A tryptophan sits on a loop of the ribosome-recycling factor from Sorangium cellulosum, offering a broad, flat ring for another protein to lean on. Together with nearby tyrosines, a valine and a glutamine, it forms the target site for a 92-residue minibinder. Nothing here is measured: every structure and outcome is a computed prediction.

Target sequence: MLEDVIKELREGIEKAIEALRRDLAKVRTGRANAAMLDGIRVDYYGVPTPIVQMATVSVPEPRLISVKPWEKNQVKAIEKAIRESDLGLNPQVDADLIRLPIPPLTEERRREMVKLTKKNGEDCKVAIRKHRRDANEMIDSLEKDGDVSGDEADRAKKKVDDVVAEGTKLVDTVIAGKEKDILDV

Starting binder: SLIEEVIEEFRRAVERGTMARKAEEIKRSIERLARESTVEEFREFLRQLVALFEEFERSGEMSEEAAEAFTWLTKEAFGLFEELIAEEERRQ

Predicted structure:
């Protein structure tokens, strides 16, 4: 019973952190990241198609995205879609390979991205605090119902605090890493 | 509908972690759908297939192995669609 409460807490924190990672992937750093292309749709036989479903996308260098379409006849369509996106990228086509150099951020833009990154981190910590509250309420309920002793409940709440501290530290690590990427020209 | 059946086949395979094992079975379902569909019906299938991939990518529920199999099946489906379009154009 208490093991299930701790398991659900860990899963909730893990999901919150994965959501944070997805949100941070949308924040530009001046470093190449395949996720930058996630918002682009290319007309592929009348189907608006994400690039990863029609091309191999890789990051061979820190500020370069490489896009190799599966079909050579799609190079122009993919290039056009990237050029027309609001990413500000200037694709360079070499035979059947599309190279996307990633320009560095301006100082103003970097400050904006750091602020956004910190906000996403705080939102994640709010979610983690809700999971802590839910876990403690479940432990209290189990104690009141006589399913666990007071000593067992106290031990479980200490475990809850330890798990939350680990999750919060991981959030701080993820945020610090993203901020470093944004600030590293 | 047959489109819904194939889409649910994909969804179940991702959710159960069986995408790679079921890939050939799902390919046969796509081939049947291509034979029984108009160009517009198969285009709608492809729209739903792409949307399903995006749903799973966003949620983070797909393993790397499952994503590879899903992507391979999507490539196969577009290949069949190209053939279907070419056949339709020859009839006109």
């Amino acid at each position: 019973m208490l093991e299930d409460v701790i398991k659900e807490l860990r899963e909730g924190i893990e999901k919150a952190i994965e959501a944070l990672r997805r949100d941070l992937a949308k924040v530009r750093t001046g470093r190449a990241n395949a996720a930058m292309l996630d918002g682009i749709r290319v007309d592929y036989y009348g189907v608006p198609t994400p690039i990863v479903q029609m091309a191999t996308v890789s990051v061979p260098e820190p500020r370069l995205i490489s896009v190799k379409p599966w079909e050579k006849n799609q190079v122009k369509a993919i290039e056009k879609a990237i050029r027309e996106s609001d990413l500000g990228l200037n694709p360079q086509v070499d035979a059947d390979l599309i190279r996307l150099p990633i320009p560095p951020l301006t100082e103003e833009r970097r400050r904006e991205m750091v602020k956004l990154t910190k906000k996403n981190g705080e939102d994640c910590k709010v979610a983690i605090r809700k999971h802590r509250r839910d876990a403690n309420e479940m432990i209290d309920s189990l104690e009141k119902d006589g399913d666990v002793s007071g000593d067992e409940a106290d031990r479980a709440k200490k475990k809850v605090d330890d798990v939350v501290a680990e999750g919060t530290k991981l959030v701080d690590t993820v945020i610090a890493g993203k901020e470093k990427d944004i600030l590293d020209v | 509908s047959l489109i819904e059946e194939v889409i649910e086949e994909f969804r179940r395979a991702v959710e159960r972690g069986t995408m790679a094992r079921k890939a050939e079975e799902i390919k046969r379902s796509i081939e049947r759908l291509a034979r029984e569909s108009t160009v517009e019906e198969f285009r709608e299938f492809l729209r739903q297939l792409v949307a399903l991939f995006e749903e799973f990518e966003r949620s983070g529920e797909m393993s790397e192995e499952a994503a590879e199999a899903f992507t391979w099946l999507t490539k196969e489906a577009f290949g069949l669609f190209e053939e279907l379009i070419a056949e339709e154009e020859r009839r006109q």

The binder meets the site with its third and fourth helices. Helix 3 lies against the target's V47, P50 and Q53, while helix 4 reaches Y44, Y45, Q53 and the tryptophan, W70. Each variant is made from the best design so far and compared with it.

Could L46K give the binder a tighter hold on the target? No, the predicted hold is looser. In the starting design, L46 on helix 3 rests against the target's V47. With lysine there, the binder cannot be placed reliably, so its new contacts are unknown. A charged side chain is probably a poor replacement for leucine beside a nonpolar valine.

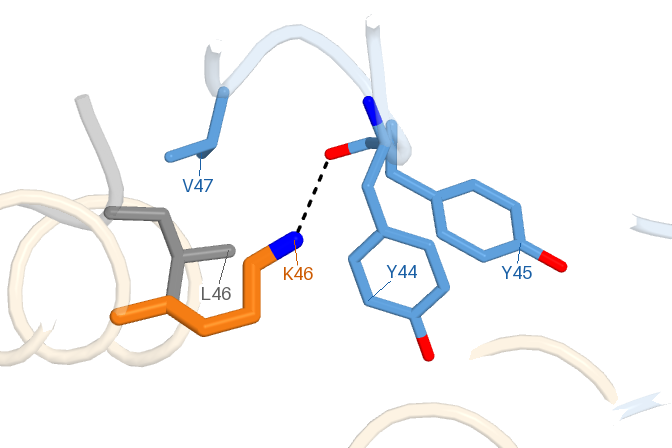
L46K beside the target's Y44, Y45 and V47, with the old side chain in gray, the new one in orange and target residues in blue. Dashes in these pictures mark polar contacts in a single prediction; the discussion ignores those that don't recur across predictions.

Does R58K make a better binder, a worse one or an equivalent one? About equivalent, by prediction. Neither arginine nor lysine makes steady contact with the target from this helix 3 position, and both are positively charged. The binder's T74 loses its packing against the target's Q53, at no apparent cost.

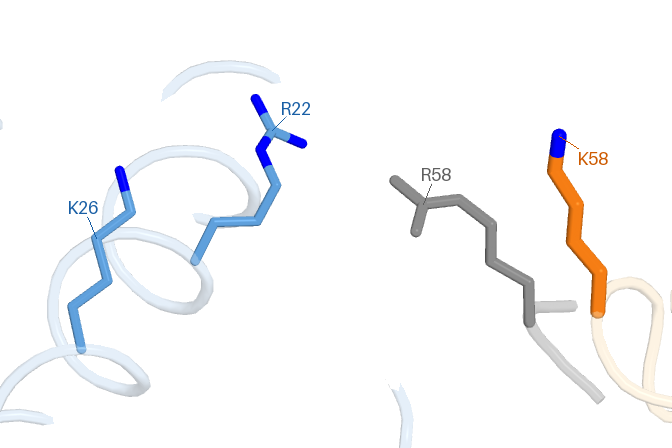
R58K, shown with the target's R22 and K26.

In the model, does F78P tighten or loosen the complex? It loosens it greatly. F78 on helix 4 lays its ring against the target's Y44 and V47, whereas the proline variant has no dependable docked position. Proline removes the aromatic surface and cannot donate the backbone hydrogen bond a helix relies on, so both packing and helix shape may suffer.

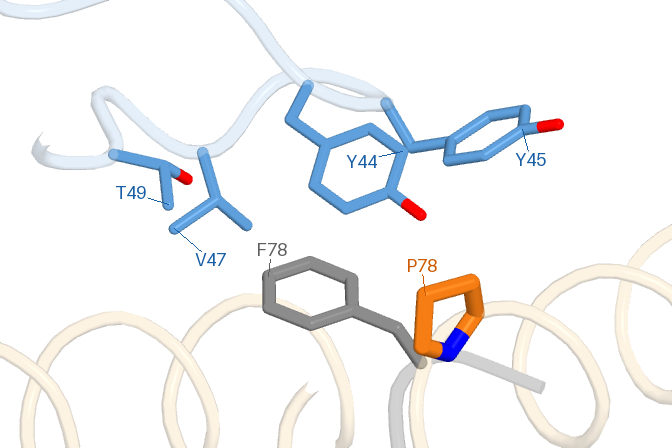
F78P laid onto the earlier design's pose, with the target's Y44, Y45, V47 and T49.

Is the F53V variant predicted to bind more strongly? No, it appears comparable. Valine on helix 3 still touches the target's Q53, as phenylalanine does. The binder's T71 and T74 lose their hydrogen bonds to that glutamine, while its E82 gains contacts with the target's Y44 and N73. These shifts may offset one another.

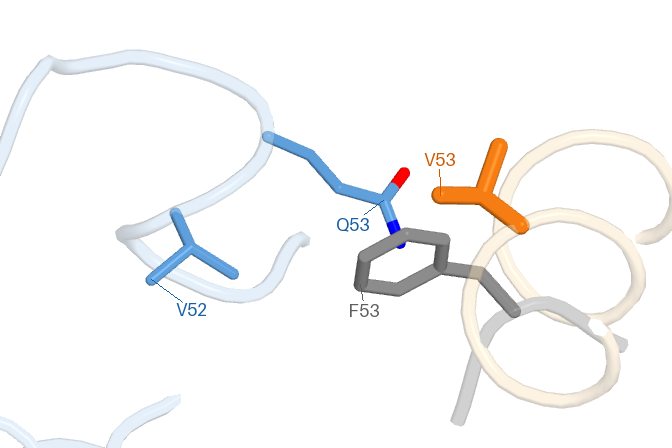
F53V next to the target's V52 and Q53.

Does T74H help, hurt or make no difference? It hurts predicted binding badly. T74 on helix 4 sits against the target's Q53 and hydrogen bonds to it. The histidine variant yields no trustworthy arrangement to inspect, but a ring may be too bulky for the space threonine occupies. The starting design remains the best so far.

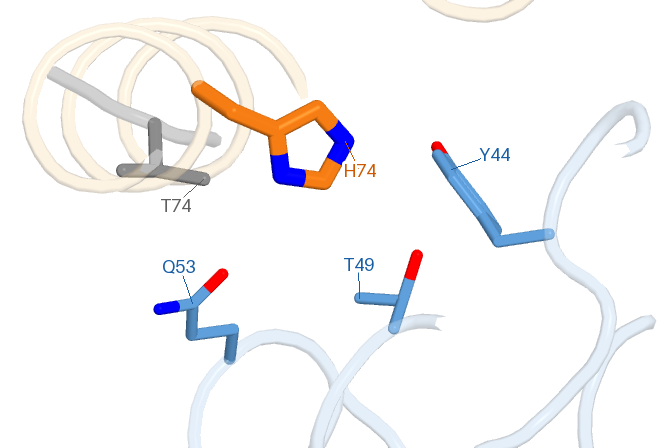
T74H with the target's Y44, T49 and Q53.

What does T71L do to affinity for the target? It raises predicted affinity sharply. T71 on helix 4 hydrogen bonds to the target's Q53 and touches W70, while leucine gives up that bond and packs against both. The binder's T74 also lets go of Q53, but its V50 now packs against the glutamine and forms a backbone hydrogen bond with it.

A larger nonpolar side chain probably suits the tryptophan ring better, and losing a hydrogen bond may cost little when its partner finds another. T71L is carried forward.

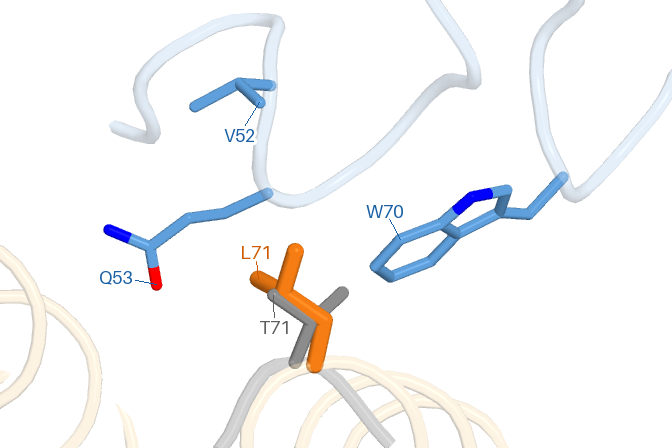
T71L among the target's V52, Q53 and W70.

Could E82R tighten the binder's hold? Yes, the modelled hold is tighter. In the best design so far, E82 on helix 4 hydrogen bonds to the target's Y45 but lies close to its E71, another negative charge. Arginine forms a salt bridge with E71 and lies along Y44 and Y45. Turning repulsion into attraction is the likely benefit, though the binder's F78 also shifts from the target's V47 to W70. E82R is kept alongside T71L.

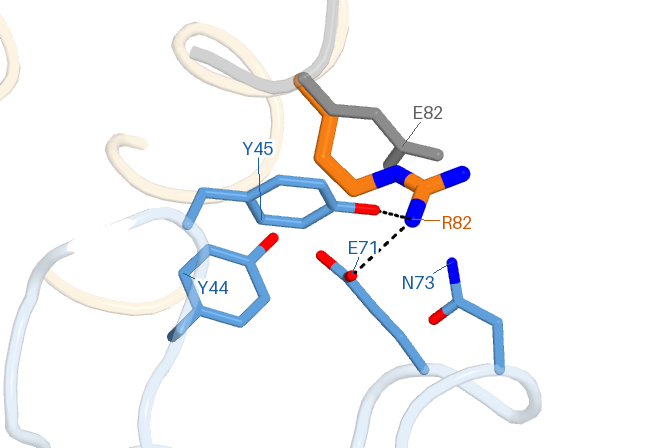
E82R with the target's Y44, Y45, E71 and N73.

Is the R82W variant a better binder, a worse one or an equivalent one? A worse one, according to the prediction. Tryptophan touches the target's Y45 and N73, but loses arginine's contact with Y44 and its salt bridge to E71. Since arginine outperforms both glutamate and a large neutral ring, positive charge seems to matter more here than bulk. R82 stays.

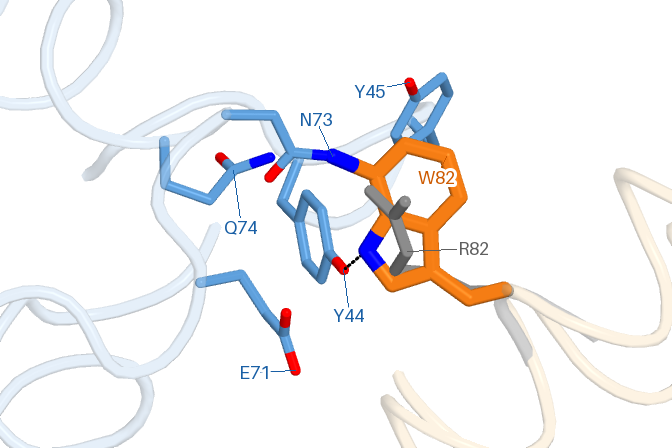
R82W with the target's Y44, Y45, E71, N73 and Q74.

Does K75Q tighten or loosen the modelled complex? Neither, it is essentially unchanged. Lysine and glutamine both lean on the target's W70 from helix 4. That suggests the contact depends on the carbon stretch they share, with little need for lysine's charged tip. The binder keeps K75.

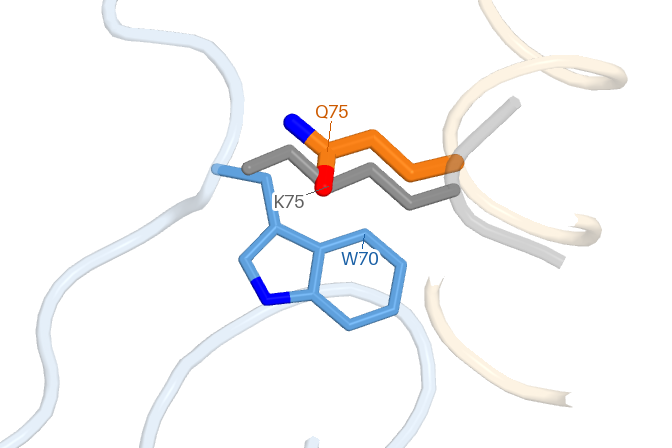
K75Q beside the target's W70.

Is the F53W variant expected to bind more strongly? No, it appears to bind far more weakly. Tryptophan keeps the contact with the target's Q53 and reaches V52 as well. However, the binder's V50 loses its packing and backbone hydrogen bond with Q53, and its E57 ends up near the like-charged D38 of the target. Since the smaller valine is tolerated here in the starting design, the likely trouble is an oversized ring shifting the helix.

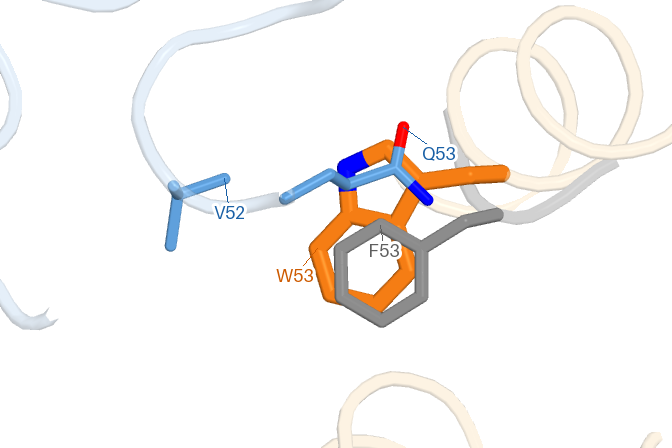
F53W next to the target's V52 and Q53.

Is F78H helpful, harmful or neutral? It helps predicted binding. At this stage the binder's F78 touches the target's Y44, T49 and W70. Histidine keeps both aromatic neighbours and trades T49 for M54, while the binder's R47 loses its hydrogen bond to the backbone of the target's G46. A smaller, more polar ring may fit this spot better, although the contacts alone do not settle why. F78H joins T71L and E82R.

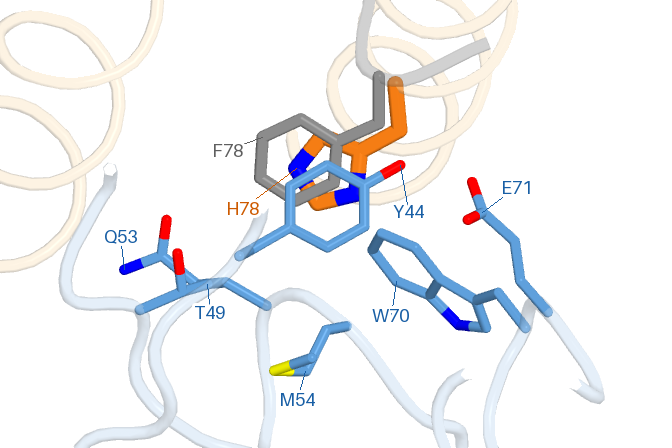
F78H among the target's Y44, T49, M54 and W70.

What does H78I do to affinity? It lowers computed affinity steeply. Isoleucine still touches the target's Y44 and W70, but not M54. Elsewhere, the binder's L46 comes off the target's V47, and its L71 comes off W70. Isoleucine branches right next to the backbone, which may crowd this position and disturb how both helices sit. H78 is retained.

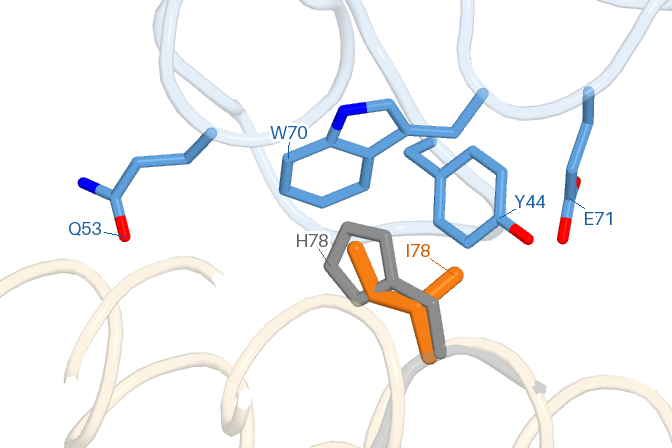
H78I, with the old binder laid onto the new pose, beside the target's Y44, Q53, W70 and E71.

Could E54N give the binder a firmer grip? No, the predicted grip stays similar. E54 on helix 3 forms a salt bridge with the target's R41. Asparagine instead hydrogen bonds to the target's Q53, which loses its bond to the backbone of the binder's V50. The salt bridge looks replaceable, but the exchange brings no clear gain and is not kept.

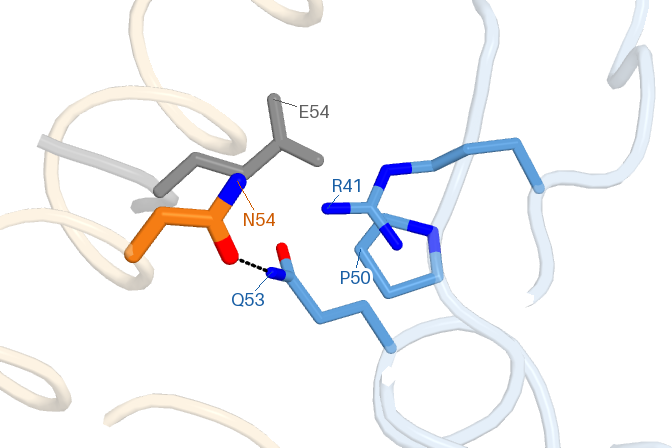
E54N with the target's R41, P50 and Q53.

Does G79A leave the binder better, worse or equivalent? Equivalent, in the model. G79 on helix 4 only grazes the target's E71, and alanine makes no lasting contact. Alanine generally suits a helix better than glycine, but any such advantage does not show in the predicted binding.

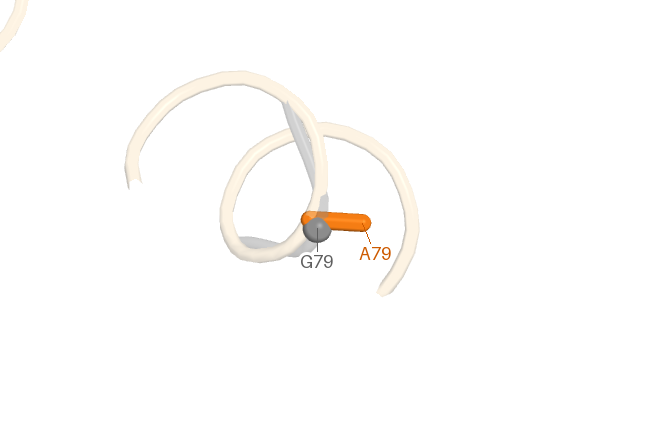
G79A on the binder, with no target residue near enough to be drawn.

In the model, does H78M tighten or loosen the complex? Neither, it stays about the same. Methionine packs against the target's Y44 and W70 and adds a backbone hydrogen bond with Y44, while the binder's R47 regains its bond to the target's G46. Histidine's contact with the target's M54 is gone, so neither that contact nor a ring seems essential. Flexible methionine may fit where branched isoleucine cannot. The best design so far keeps histidine.

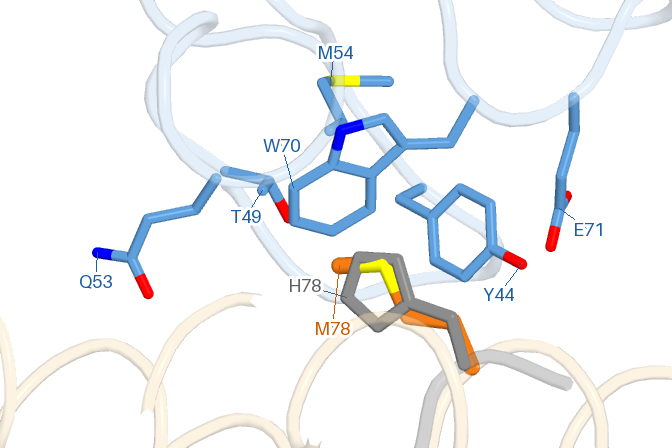
H78M among the target's Y44, T49, M54 and W70.

Is the I85L variant predicted to bind more strongly? No, it looks comparable, and I85 stays. Both side chains rest on the target's Y45 from helix 4. They are equal in size and similarly nonpolar, and the placement of the branch appears to matter little here.

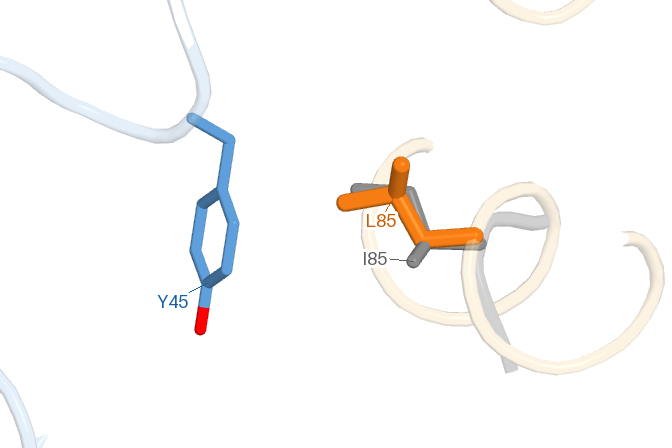
I85L beside the target's Y45.

Does L49Q help, hurt or make no difference? It makes little difference to predicted binding. Leucine and glutamine alike merely brush the target's Q53 from helix 3, so there is probably little to gain or lose directly. Elsewhere, the binder's E54 gains packing against the target's P50, while its E57 nears the like-charged D38. The change is not kept.

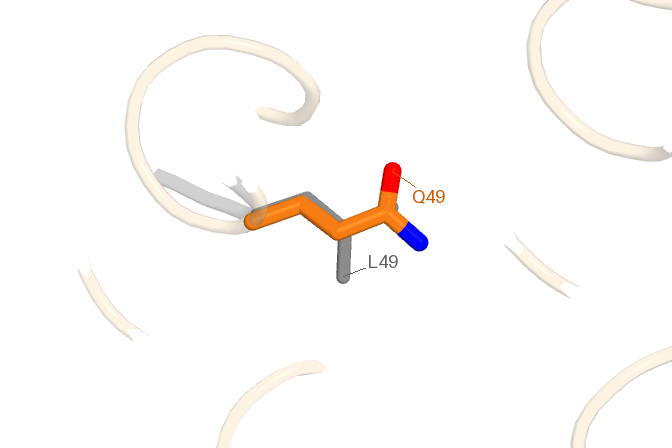
L49Q on the binder, with no target residue close enough to be shown.

The best design overall is T71L/F78H/E82R, which is predicted to bind far better than the starting design.

Final binder: SLIEEVIEEFRRAVERGTMARKAEEIKRSIERLARESTVEEFREFLRQLVALFEEFERSGEMSEEAAEAFLWLTKEAHGLFRELIAEEERRQ

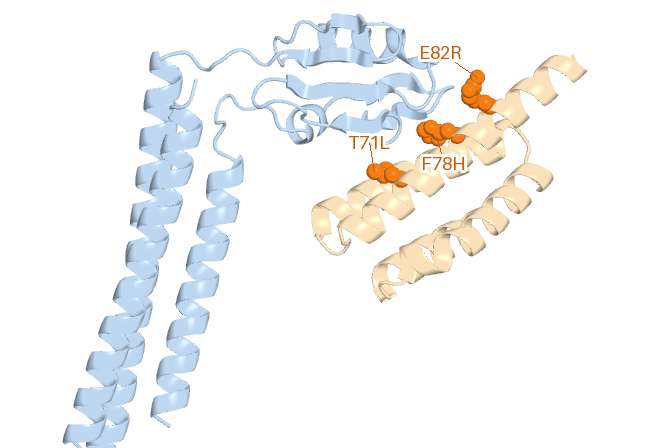
The whole final complex, with the target in pale blue, the binder in pale orange and the side chains changed by T71L/F78H/E82R as orange spheres.

For this target, the predictions favor a helix 4 that covers the aromatic residues and complements the neighbouring charge. That means leucine at binder position 71, against the target's W70 and Q53, and histidine or methionine at 78, against Y44 and W70. At 82 it means arginine, which lies on the target's Y45 and pairs with E71. The binder's F81 and I85 also cover Y45, and its T74 and K75 line W70. Leucine serves about as well at 85, as does glutamine at 75.

On helix 3, the favored design has leucine at 46 against the target's V47, and its R43 bonds to the backbone of the target's Y45. The binder's V50 and F53 sit against the target's Q53, with valine also tolerated at 53 in the starting design. The changes tried at binder positions 49, 54, 58 and 79 matter little. The predictions argue against lysine at 46, extra bulk such as tryptophan at 53 or histidine at 74, proline or isoleucine at 78, and glutamate or tryptophan at 82, where the target's E71 appears to want a positive partner.